Researcher: The target is an Rrf2 family transcriptional regulator from Actinomycetota, and the binder is an antibody Fv.

Target: MRLTQKSKYAVRALMELALDECGSPLGVTELARRQRIPERFLEQIFGDLRRAKILHSHRGARGGFCFAVSPEEVTILDVVEVLDGEIRPARCSAGGQCYIADAPLCVTSKIWDEAREALEGVFGRYTIAQVAAAERASRADHAARAGSDTPETPETQSPFASSLR

Starting design: VH: QVQLVQSGAEVKKPGASVKVSCKGSGYVFAALAIHWVRQAPGQRLEWIGEIDPEDGETKYNQKFKGRVTLTVDISASTAYMELSSLRSEDTAVYYCARSTITIRFKLPIWGQGTLVTVSS VL: DVVMTQSPLSLPVTPGEPASISCRSSQSLVSSSGKSQLNWYLQKPGQSPQLLIYGASLRLSGVPDRFSGSGSGTDFTLKISRVEAEDVGVYYCMQALQLPLTFGQGTKVEIK

Where is the site?

Modeller: It spans helices, loops and a strand, with K53, H56, A68 and V69 beside the acidic E73, D78, E81, E86 and E120. Target residues have no prefix, H: and L: mark the binder's heavy and light chains, and numbering is sequential along each. Every structure and binding outcome here is computed, not measured.

Researcher: L:S57, in CDR-L2, grazes E117. Does L:S57R improve or worsen predicted binding?

Modeller: Neither; it looks neutral, so the starting design remains the incumbent. The arginine forms a salt bridge with E117, but H:Y27 loses contact with V69, which may offset it.

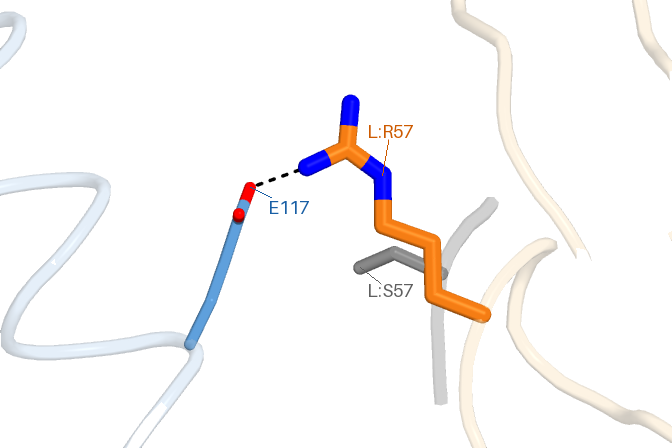
L:S57R beside E117, with the old side chain gray, the new one orange and the target blue. Dashes in these pictures mark polar contacts in a single prediction; some don't hold up in repeat predictions, and the text doesn't count them.

Researcher: H:I109, in CDR-H3, brushes E73, and framework residue L:Y54 has no stable contact. If we make H:I109L+L:Y54R, do we lose affinity?

Modeller: Yes, predicted affinity falls, and neither change is kept. The binder cannot be placed reliably, so no contacts tell us which is responsible.

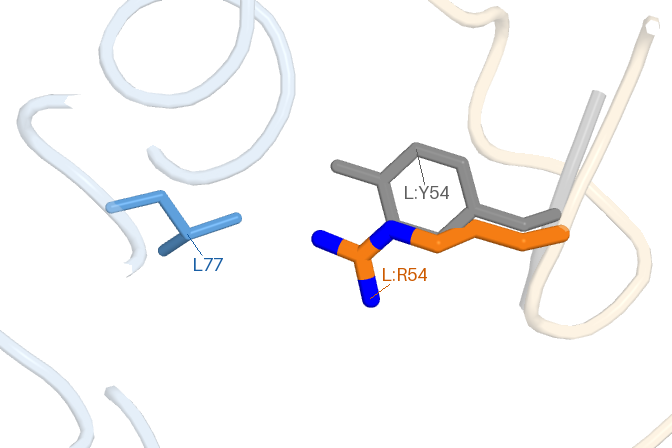
L:Y54R with the target's L77.

Researcher: H:I101, in CDR-H3, rests against I54, V69, V74 and D78. Does H:I101P improve binding?

Modeller: Yes, predicted binding improves greatly, and this becomes the incumbent. Proline sits against K53, I54 and V69, while L:K35 gains a salt bridge with E86. The compact ring may suit this patch and hold the loop in a favorable shape.

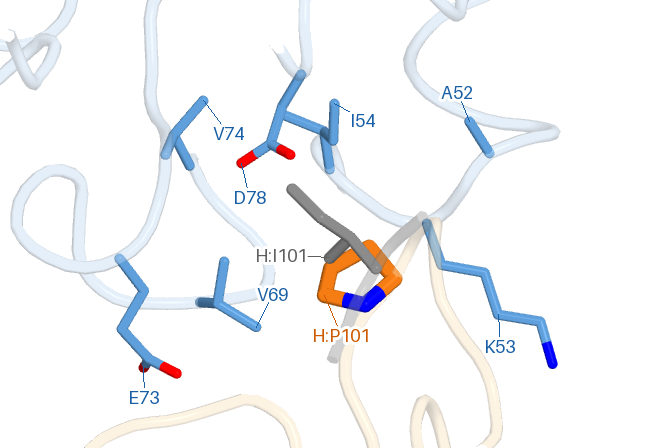
H:I101P among K53, I54, V69, V74 and D78.

Researcher: H:P53, in CDR-H2, makes no lasting contact, while H:T102, in CDR-H3, hydrogen-bonds to D78. Judge H:P53A+H:T102I: does binding drop?

Modeller: No, it is predicted to hold steady, and the incumbent stays. The alanine also lacks a stable contact, and the isoleucine lies against D78 and V82, perhaps replacing the hydrogen bond with packing of similar worth.

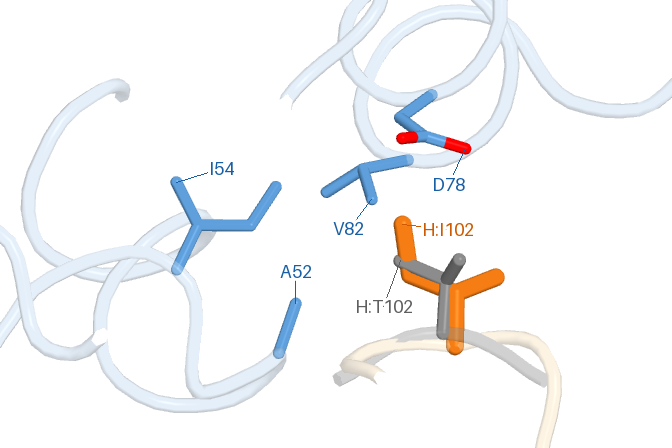
H:T102I with A52, I54, D78 and V82.

Researcher: H:R98, in CDR-H3, forms a salt bridge with E73, as L:K35, in CDR-L1, does with E81, E86 and E120. Can you tell me whether H:R98L+L:K35R improves or worsens binding?

Modeller: It worsens predicted binding sharply, leaving no dependable pose, and is dropped. Leucine cannot pair with E73, which makes it my first suspect, but arginine may also fit the lysine's place poorly despite keeping its charge.

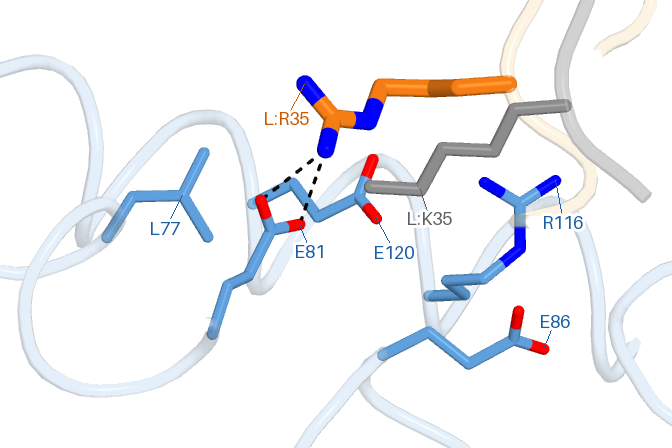
L:K35R with L77, E81, E86, R116 and E120.

Researcher: H:I109 has only that light contact with E73. If we make H:I109K, do we lose affinity?

Modeller: No, modelled affinity is kept, and the incumbent is unchanged. The lysine lies against E73 without forming a salt bridge, and L:K35 loses its bridge to E86, so the effects may cancel.

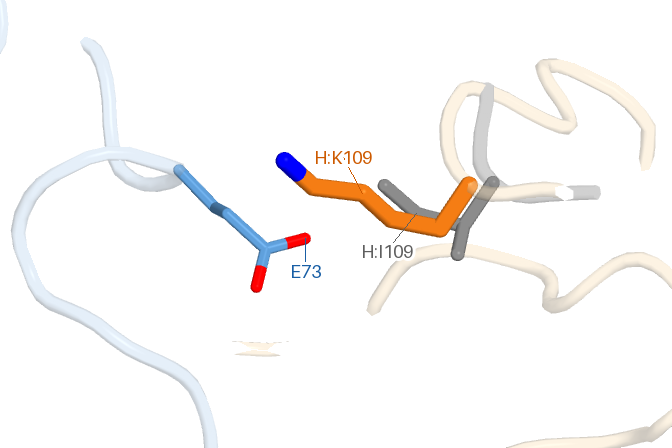
H:I109K beside E73.

Researcher: H:P101 touches K53, I54 and V69. Does H:P101Y improve binding?

Modeller: No, it makes predicted binding much worse, so proline stays. No trustworthy pose emerges. Since proline also beats isoleucine, I infer that this position favors a small, constrained residue and has little room for an aromatic ring.

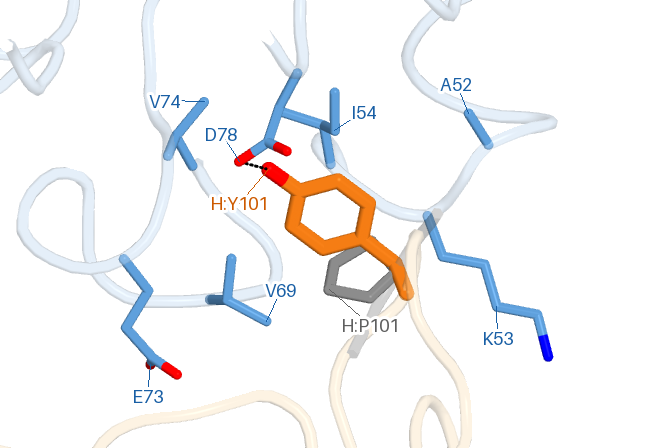
H:P101Y among K53, I54, V69, V74 and D78.

Researcher: H:Y27, in CDR-H1, leans on V69, and L:S61, in CDR-L2, skims R125, T127 and Q130. Judge H:Y27L+L:S61F: does binding drop?

Modeller: Yes, it drops steeply in the prediction, and both changes are set aside. The binder's placement is uncertain. Losing the tyrosine ring could matter, as could crowding by phenylalanine, but this trial cannot separate them.

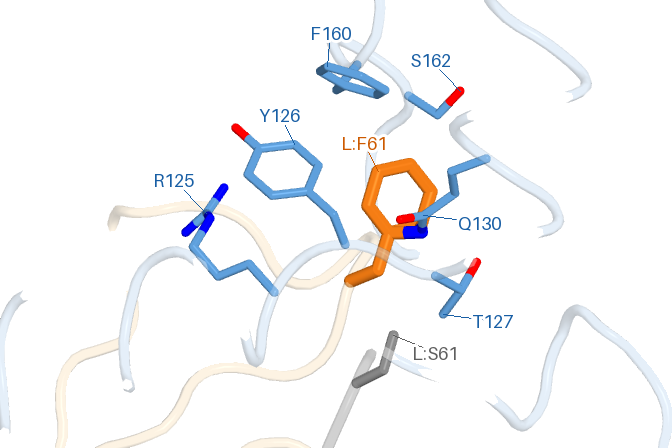
L:S61F with R125, Y126, T127 and Q130.

Researcher: H:A31, in CDR-H1, has a backbone hydrogen bond to K53, and H:T102 still bonds to D78. Does H:A31D+H:T102I improve or worsen binding?

Modeller: It worsens computed binding, so the incumbent stands. The aspartate keeps the backbone bond and presses against K53, with no salt bridge. The isoleucine again meets D78 and V82, while L:S33 and L:K35 lose their contacts with E86. Because H:T102I is tolerated alongside H:P53A, suspicion falls on the aspartate, though no trial isolates it.

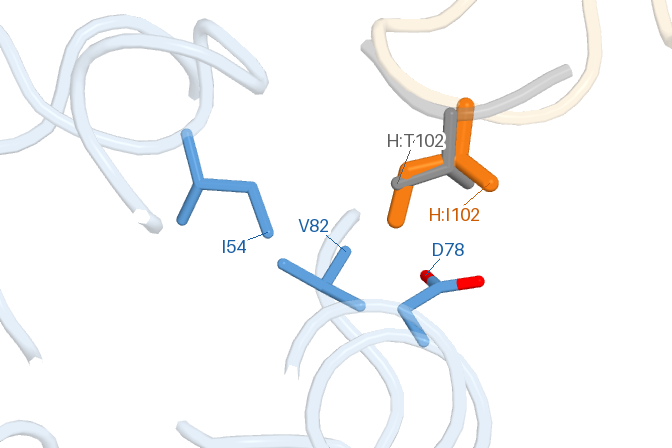
H:T102I with I54, D78 and V82.

Researcher: Take H:R98, paired with E73, and L:K35, paired with E81, E86 and E120. If we make H:R98N+L:K35D, do we lose affinity?

Modeller: Yes, expected affinity falls a long way, and neither is adopted. There is no reliable pose to inspect, but one positive charge is removed and another reversed, both facing glutamates. Lost attraction and added repulsion are plausible causes, in unknown proportions.

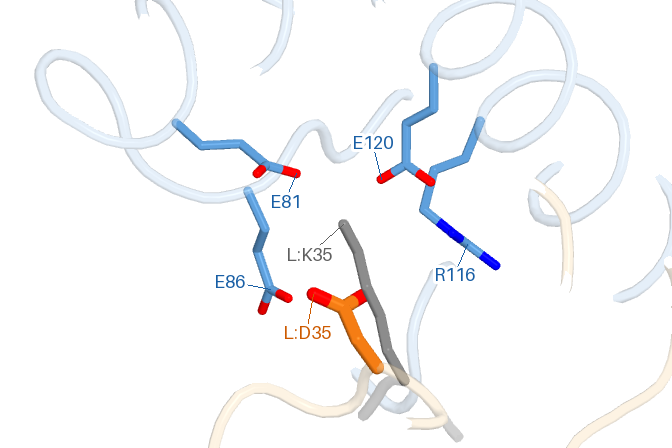
L:K35D with E81, E86, R116 and E120.

Researcher: H:I103 and H:P108, both in CDR-H3, have no consistent contact with the target. Does H:I103R+H:P108R improve binding?

Modeller: Yes, it is predicted to, and both changes enter the incumbent. H:R103 forms a salt bridge with E81, and H:R108 lies against E73 and bridges to it. H:A31 now packs against K53, and L:S33 and L:K35 engage R116, though H:T102 loses its hydrogen bond to D78. Matching the acidic surface probably helps, but neither arginine can be credited alone.

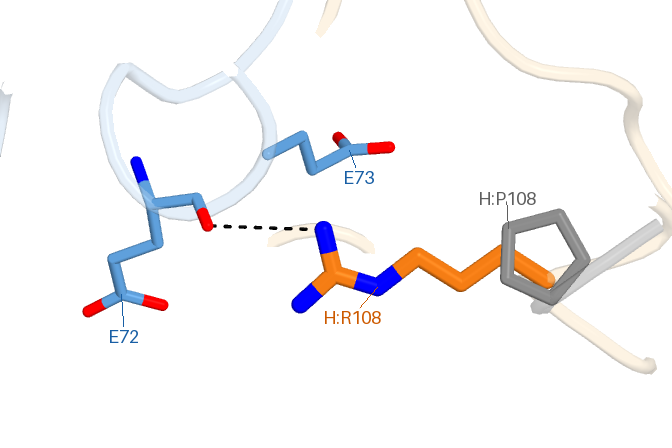
H:P108R beside E72 and E73.

Researcher: In CDR-L1, L:S33 touches E86 and has a backbone hydrogen bond to R116, while L:G34 just reaches A94, G95 and R116. Judge L:S33R+L:G34A: does binding drop?

Modeller: No, modelled binding holds steady, and the pair is not carried forward. The arginine touches E86 without a salt bridge. The alanine nestles against A94 and G95, bonding backbone to backbone with A94. Contacts between this loop and R116 disappear, possibly balancing those gains.

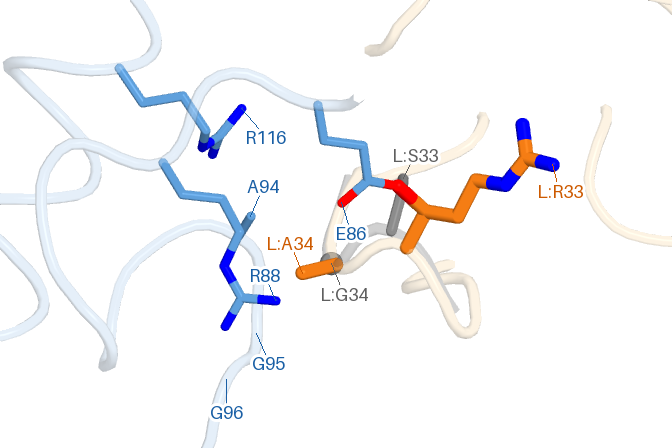
L:S33R+L:G34A with E86, A94, G95 and R116.

Researcher: In CDR-H1, H:V28 contacts H56 and A68, sharing a backbone hydrogen bond with A68, and H:A31 contacts K53. Can you tell me whether H:V28Y+H:A31Y improves or worsens binding?

Modeller: It improves predicted binding, giving a new incumbent. H:Y28 keeps the valine's contacts and reaches C66. H:Y31 covers K53, H56 and A68 and hydrogen-bonds to H56, while H:T102 regains its bond to D78. Together, the broad rings probably cover this surface better than the small side chains do.

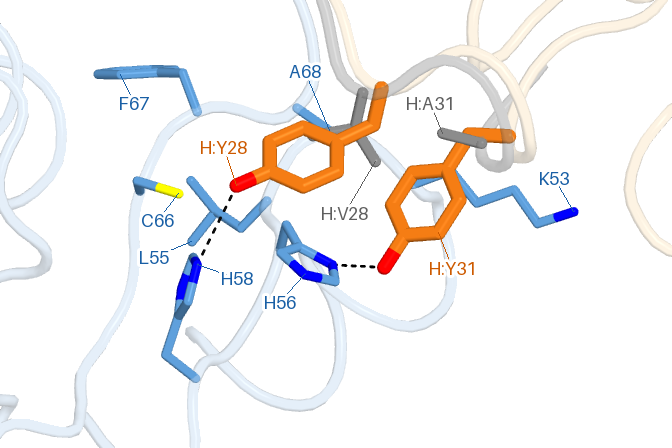
H:V28Y+H:A31Y with K53, H56, C66 and A68.

Researcher: H:Y27 still rests on V69. If we make H:Y27M, do we lose affinity?

Modeller: Yes, predicted affinity falls heavily, so tyrosine stays. Methionine finds no stable contact, and the pose shifts. H:Y28 moves onto V69 and S70, losing H56 and its backbone bond to A68. H:Y31 leaves K53, which gains a salt bridge with H:D52. The ring of H:Y27 may hold CDR-H1 in register, which would also fit the trial containing H:Y27L.

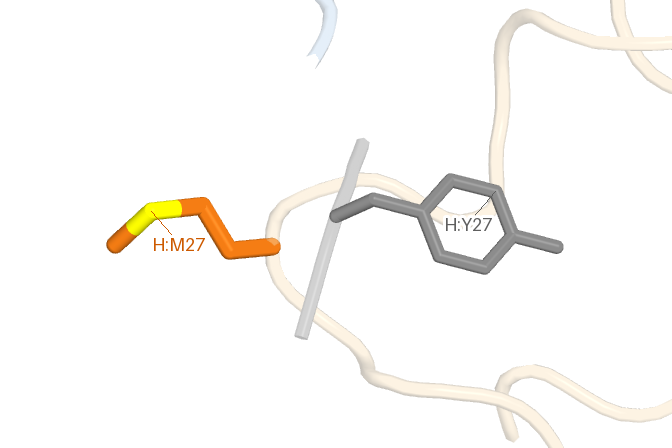
H:Y27M, with the old binder laid onto the new pose.

Researcher: Which design is best overall?

Modeller: The one carrying H:V28Y+H:A31Y+H:I101P+H:I103R+H:P108R. It is predicted to bind far better than the start, with a confidently modelled interface.

Its sequence: VH: QVQLVQSGAEVKKPGASVKVSCKGSGYYFAYLAIHWVRQAPGQRLEWIGEIDPEDGETKYNQKFKGRVTLTVDISASTAYMELSSLRSEDTAVYYCARSTPTRRFKLRIWGQGTLVTVSS VL: DVVMTQSPLSLPVTPGEPASISCRSSQSLVSSSGKSQLNWYLQKPGQSPQLLIYGASLRLSGVPDRFSGSGSGTDFTLKISRVEAEDVGVYYCMQALQLPLTFGQGTKVEIK

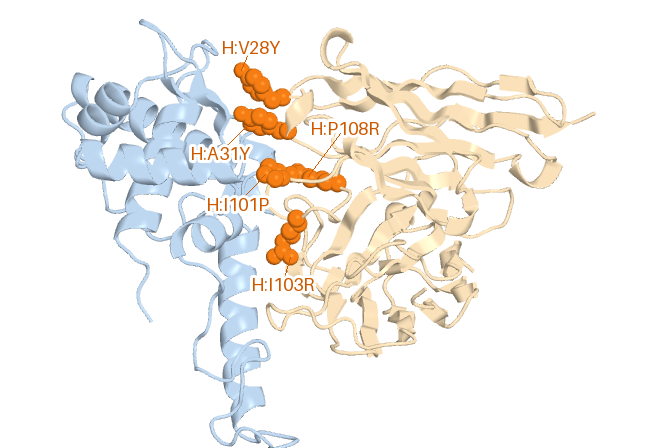
The final complex, with the target pale blue, the binder pale orange and side chains that differ from the start as orange spheres.

Researcher: What does this target want from a binder?

Modeller: Around K53, H56, A68 and V69, the predictions favor aromatic rings at H:Y27, H:Y28 and H:Y31, with compact H:P101 against I54 and V69. Single changes support H:Y27 and H:P101 most directly. H:L32 adds hydrophobic contact with V69, and H:E54 pairs with K53.

Along the acidic surface, they favor positive side chains, on the evidence of paired changes: H:R98 at E73, H:R103 at E81 and L:K35 at E120. H:R108 also touches E73, though without a salt bridge in the final model. H:T102 hydrogen-bonds to D78 but may be replaceable.

They disfavor methionine in place of H:Y27, tyrosine in place of H:P101, and replacing H:R98 and L:K35 together. Extra positive charge is not enough in itself, since the variants carrying L:S57R, H:I109K or L:S33R bring no predicted gain, and each gives up a contact elsewhere.